# Side-chain changes in a minibinder for a bacterial polyamine transporter subunit

The binder covered a surface of strands, loops and helices on the ATP-binding protein of a bacterial spermidine/putrescine ABC transporter. Nonpolar side chains lay there among many acidic groups and a few arginines.

Target sequence: MNPYIVPGVMIEDFKVEFAGKIFECVDQGMKPNEKIDIVIRPEDLEMTTIDKGKLVVKVDTQLFRGVHYELSTYDKDGNEWLVHSLKKAEVGTEIGLDFDPESIHVMRLNETEEEFDKRLESYGDDEDAN

Starting binder, 84 residues: QLELFEDPEEGFRVYFERLFEAKDPEAISEYSRGIDYYIERYASEISVEEAKKYWARGSSNSVVRILLRILLKKLVRAEKRQKR

Computed backbone of the complex, before any changes:
Amino acid sequence: MNPYIVPGVMIEDFKVEFAGKIFECVDQGMKPNEKIDIVIRPEDLEMTTIDKGKLVVKVDTQLFRGVHYELSTYDKDGNEWLVHSLKKAEVGTEIGLDFDPESIHVMRLNETEEEFDKRLESYGDDEDAN
Amino acid sequence: QLELFEDPEEGFRVYFERLFEAKDPEAISEYSRGIDYYIERYASEISVEEAKKYWARGSSNSVVRILLRILLKKLVRAEKRQKR
């Protein structure tokens, strides 16, 4: 499994822009409008209908892995999204992708382990709806 | 099926070590899910400071390095949530 890195912008704490849209997230500690990378793990992307999804993607490949389908998909900007789904999707069709704010992982460019350790202390200080 | 350990920190450590040494993507995915299991259920029984030592060792595999950061973030958040 290769995590797919998608470029984005940290608008402000708890608010990130990627794939042409703004999303709530649980990361903080970046400068306003800082350029960052994001990762969403394939198991944290949920296939849904186009009208319910936070992203719309086109299915490029589908491979059954014995316990789940592995879908390679692309959004309109050409970002690749790898999806693990219990249900198949026809190659060449569009689907919606849904995900929780906690599943968005913001990665600062050139962040050292010490810098990450400092930022790590801030996680969980927000009042999430869980 | 998960191999169960009575000590959750031992279970966490075993799956971490398996992930750290894993080379093939399916093993990496499986072992990261094993770590997820212990974080989701036993975060308050896992030392964040001990977990940081595992992360600090680093890995030559870039996928594993990214996963280690993601999993440590999840541990910290789950621990604070479970203390409520």

The binder's fourth helix ran across target V39, R41, H105 and M107 and alongside the helix bearing F116 and L120, while its second and third helices made flanking contacts. All structures, and all judgments of whether binding rose, fell or held, were computed rather than measured. Each variant was built on and compared with the template, the best design up to that point.

## K73M+V76L

Binding was evaluated for K73M+V76L, which was predicted to hurt it. Binder K73 had formed a salt bridge with target D27 and hydrogen bonds with H105 and the I104 backbone. Methionine, unable to replace these, lay against target F116, L120 and Y123. Binder L76 kept valine's contact with target Y123 but lost L120. The missing polar bonds probably mattered, although the changes were not separated.

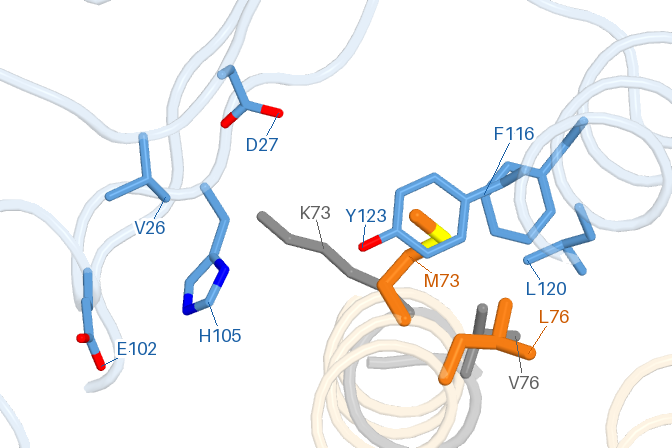
K73M+V76L near target D27, H105, L120 and Y123, with old side chains gray, new ones orange and target residues blue. Throughout, dashed lines are the polar contacts of just the one model drawn; a bond that most other predictions lack is treated as absent in the text.

## I66M+I70H

As a result of I66M+I70H, predicted affinity fell. Both positions lay in the fourth helix. M66 kept target V39 but traded P3 and I5 for H105 and M107. The more polar H70 kept target R41 and H105 but exchanged M107 for S103, and binder K73 lost its hold on H105. Either change could have been responsible.

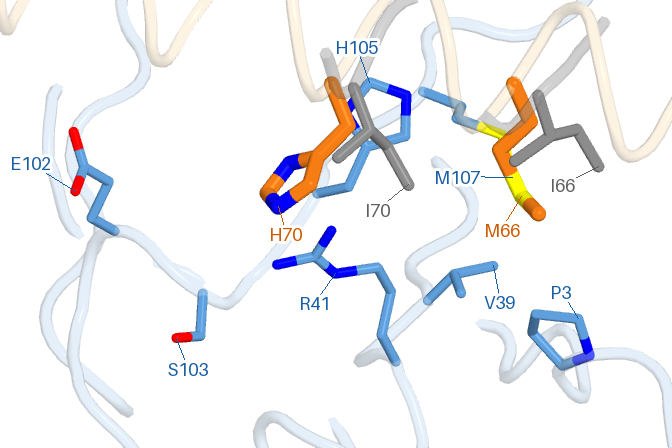
I66M+I70H beside target P3, V39, R41, H105 and M107.

## K73N

The K73N variant was modelled to bind far less tightly than the template. Asparagine rested on target L120 and Y123, without lysine's bonds to D27, I104 and H105. It was presumably too short to reach those partners, and had no charge to offer D27.

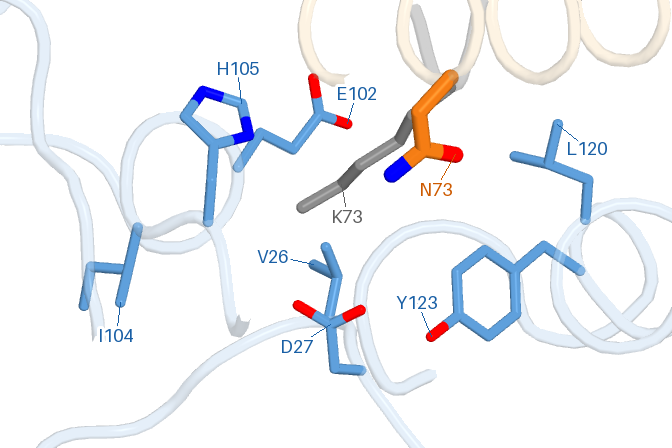
K73N with target D27, I104, H105, L120 and Y123.

## P25Y+I70N

Introducing P25Y+I70N greatly weakened predicted binding. In the second helix, proline had touched target M1, whereas tyrosine found no stable partner. Of isoleucine's contacts with target R41, H105 and M107, N70 retained only H105. The binder shifted, and its K73 lost the hydrogen bonds to target I104 and H105. Poorer nonpolar packing was a plausible cause, though neither change was tested alone.

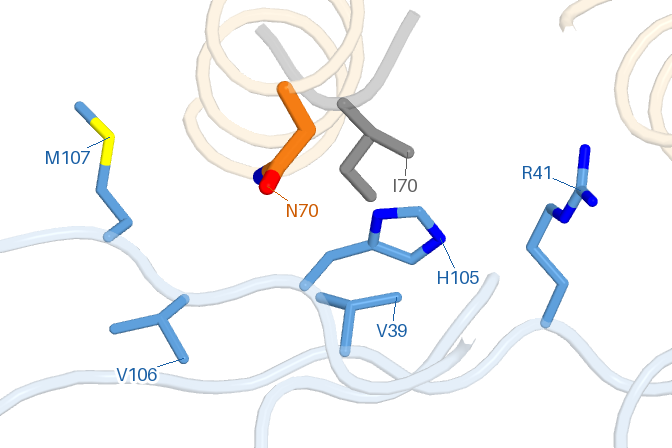
The I70N change near target R41, H105 and M107.

## K73R+R84A

The K73R+R84A variant appeared in the model to be a weaker binder. R73 preserved lysine's contacts and added a hydrogen bond to the target E102 backbone. At the binder's tail, R84 had only grazed target D128, and alanine made no lasting contact. Elsewhere, binder R77 lost its salt bridge to target D126, and binder R69 and K80 lost hydrogen bonds to the target backbone.

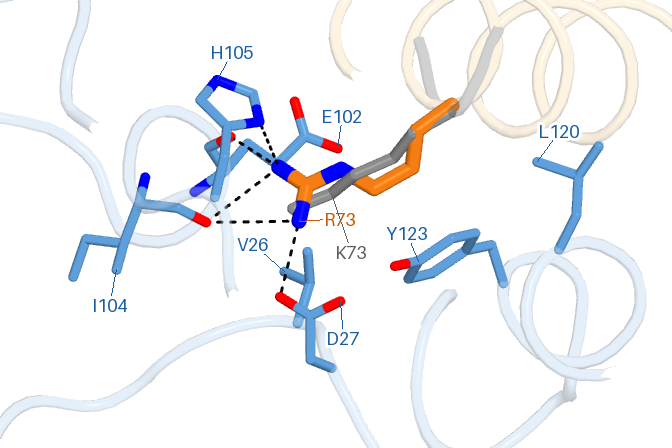
The K73R change with target D27, E102, I104 and H105.

## K73R

The computed verdict on K73R alone was reduced binding. Arginine again engaged target D27, H105 and the E102 and I104 backbones, but leaned on L120 instead of Y123. Binder K80 lost its salt bridge to target D125. Positive charge thus seemed insufficient here, perhaps because the bulkier guanidinium group disturbed neighboring contacts.

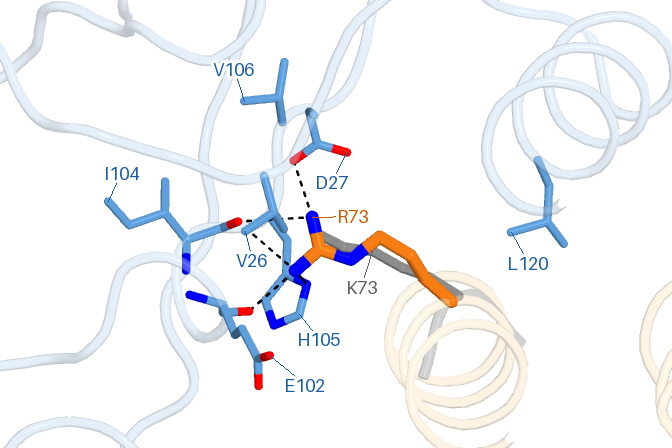
K73R with target D27, E102, I104, H105 and L120.

## I70R

When I70R was evaluated, it hurt predicted binding severely. Isoleucine had nestled against target R41, H105 and M107, but with arginine the binder could not be placed reliably, so no new contacts could be assigned. A long, charged side chain probably fitted poorly on this patch, especially beside the positive R41.

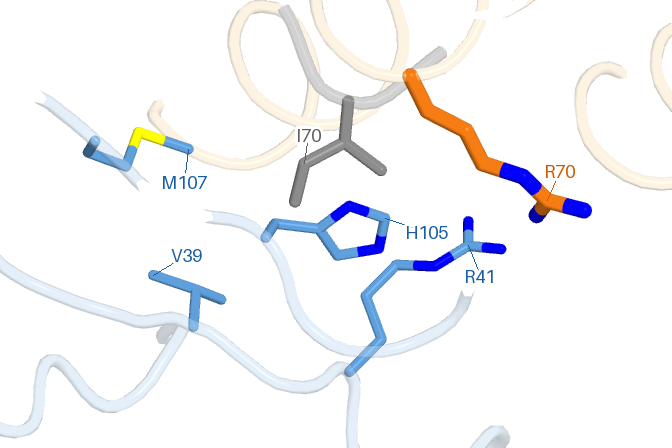
I70R laid onto the template's pose, near target V39, R41, H105 and M107.

## L67Q+R69K

With L67Q+R69K, predicted affinity rose. In the fourth helix, L67 had only brushed target R41, whereas glutamine, whose amide can accept a hydrogen bond, formed one with it. K69 kept arginine's salt bridge to target E111 and its packing on F116, gave up the bond to the E111 backbone, and gained contact with M107. Either change may have helped, and both entered the template.

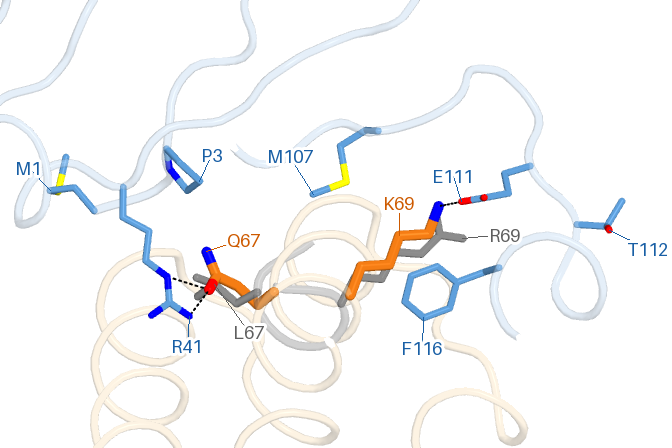
L67Q+R69K with target R41, M107, E111 and F116.

## I70V

The I70V complex was predicted to be less tightly bound than the new template. Valine, one carbon smaller, still touched target R41 and H105 but no longer M107. Nonpolar character alone was apparently not enough without isoleucine's reach.

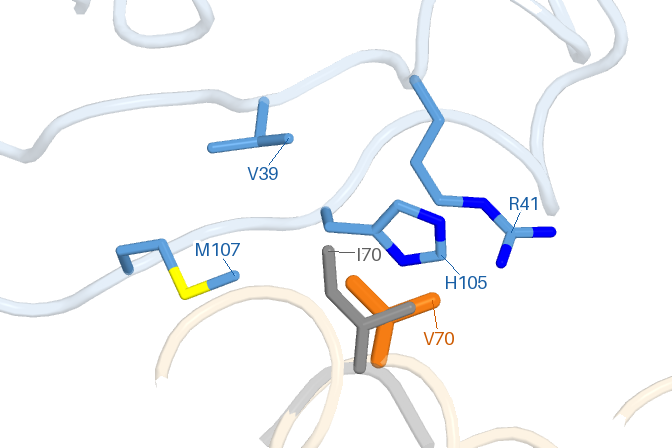
I70V beside target V39, R41, H105 and M107.

## S32P

S32P, in the binder's second helix, weakened modelled binding. Serine had made only glancing contact with target R41, and proline had no persistent partner. Binder K52 also left target L120. So small a direct loss explained little, but proline lacks a backbone NH and may have distorted the helix.

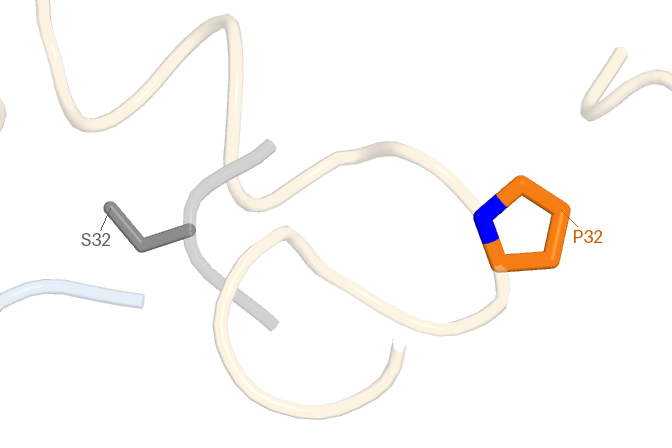
S32P with the old binder laid onto the new pose, and no target residue close enough to be drawn.

## P25S+V63S

The P25S+V63S variant seemed no different in predicted binding, and the template was retained. In this template's model, binder P25 rested against target N2 and binder V63 only skimmed it. Both serines made marginal contact with N2, suggesting that packing on the target's N-terminal loop contributed little.

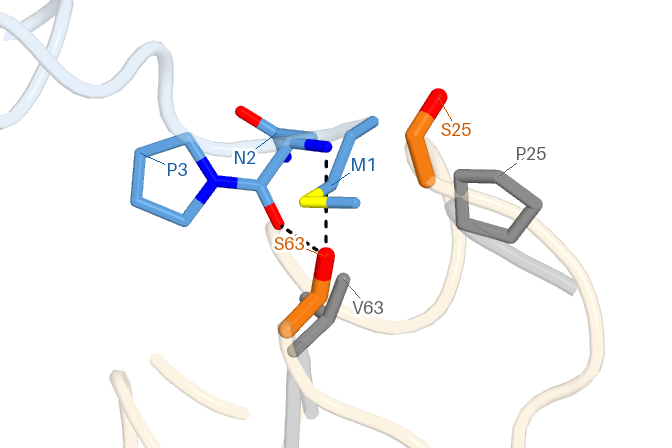
P25S+V63S near target M1, N2 and P3.

## W55L

For W55L, the computed verdict was improved binding. In the third helix, tryptophan had lain against target E113 and F116, whereas leucine touched only F116. Binder L72 also lost contact with F116. These contacts did not explain the gain, although a smaller nonpolar group may have sat more easily against the target helix. L55 was carried forward.

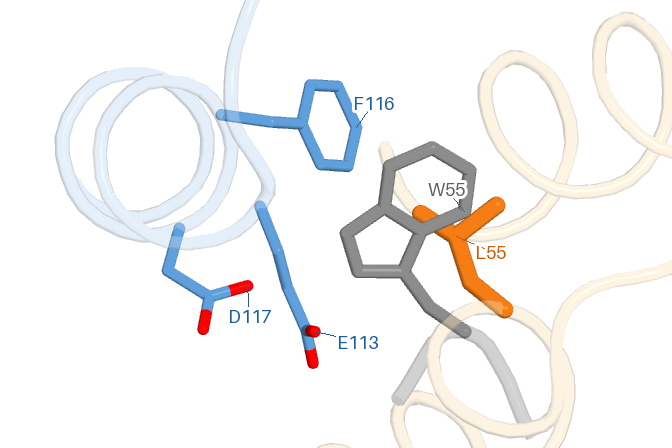
W55L beside target E113, F116 and D117.

## P25L+K69R

Evaluation of P25L+K69R predicted neither help nor harm. Binder L25 touched target P3 where proline had touched M1. R69 kept lysine's packing on target M107 and F116, regained the hydrogen bond to the E111 backbone, and formed its salt bridge with E113 instead of E111. Either basic residue seemed acceptable, hinting that Q67 accounted for the earlier gain, though it was never isolated. The template stayed as it was.

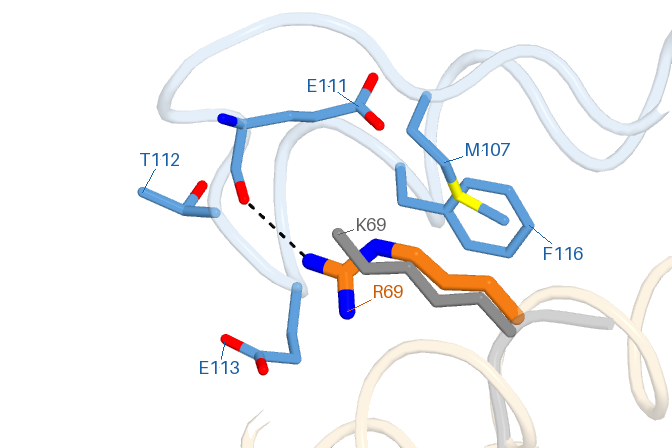
The K69R change with target M107, E111, E113 and F116.

## E26S

As a result of E26S, predicted affinity declined. This second-helix glutamate had formed a salt bridge with target R65, while the short, neutral serine made no steady contact. Binder K52, L55 and K69 also lost contacts with target L120, F116 and E111, respectively, so the bridge may have helped seat the whole binder.

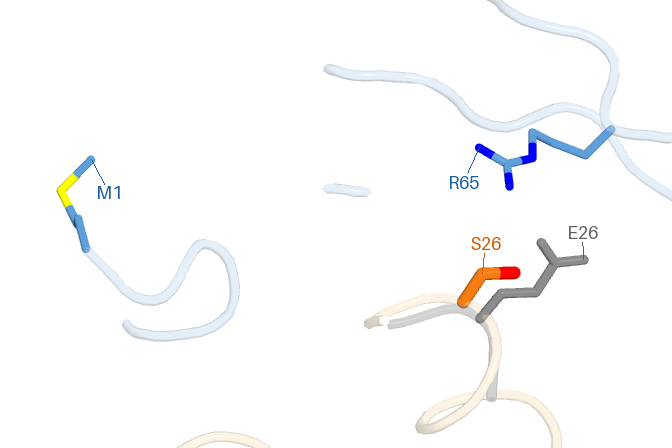
E26S near target M1 and R65.

## E79K

The E79K variant was computed to bind about as tightly as the template and was not adopted. Neither side chain at this fourth-helix position engaged the target consistently, which probably explained why reversing the charge mattered so little.

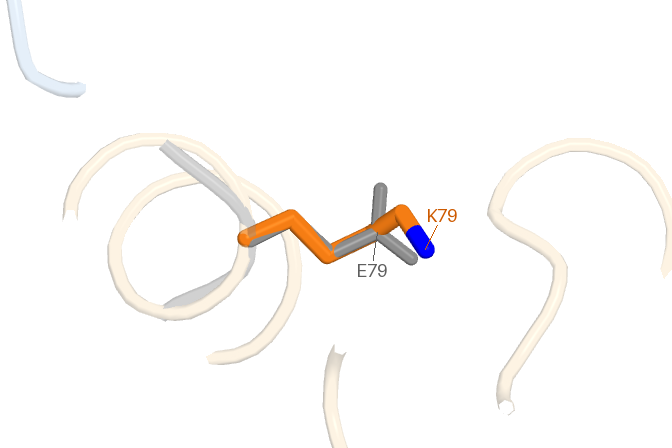
E79K, with no target residue near enough to be drawn.

## K69P+I70V

Together, K69P+I70V sharply weakened predicted binding. Binder P69 kept target F116 but lost lysine's contact with M107 and its salt bridge to E111. V70 again fell short of target M107, and binder K73 lost its bridge to target D27. Because I70V alone had cost less on an earlier template, proline probably added to the loss by removing a charge and straining the fourth helix.

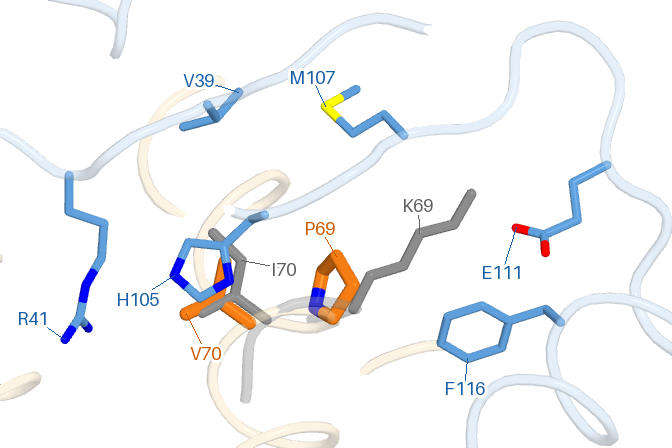
K69P+I70V with target R41, H105, M107, E111 and F116.

## The resulting design

The best design carried W55L+L67Q+R69K. It was predicted to bind far better than the starting binder, and its interface was modelled with confidence.

Final sequence: QLELFEDPEEGFRVYFERLFEAKDPEAISEYSRGIDYYIERYASEISVEEAKKYLARGSSNSVVRIQLKILLKKLVRAEKRQKR

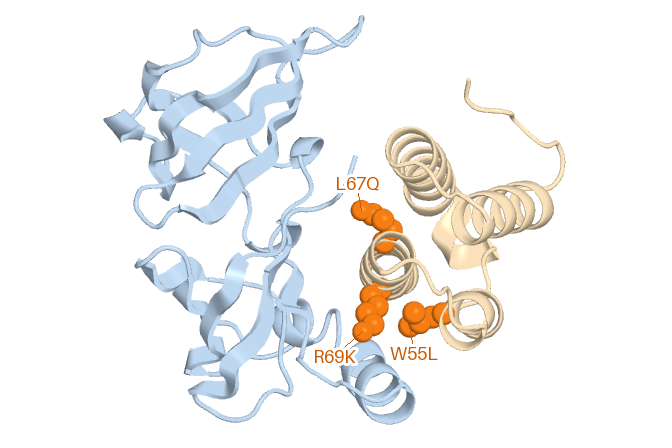
The whole final complex, with the target pale blue, the binder pale orange and side chains that differ from the start as orange spheres.

## What this target wants from a binder

The predictions favored an intact fourth helix centered on binder I70 and K73. Isoleucine spanned target R41, H105 and M107, while lysine linked D27, H105 and the nearby backbone. Around them, the preferred design placed a hydrogen-bonding glutamine at binder position 67 against target R41, a basic residue at 69 near target E111, leucine rather than tryptophan at 55 against target F116, and glutamate at 26 opposite target R65.

Binder L72 and V76 covered target L120, and binder R77, K80 and R81 met the acidic group of target E102, D125, D126 and E127, although their individual contributions were not established. Binder positions 25, 63 and 79 appeared tolerant.

The predictions argued against smaller, polar or charged residues at binder position 70, replacing K73 even with arginine, removing the acid at 26, and placing proline at 32 or, probably, 69.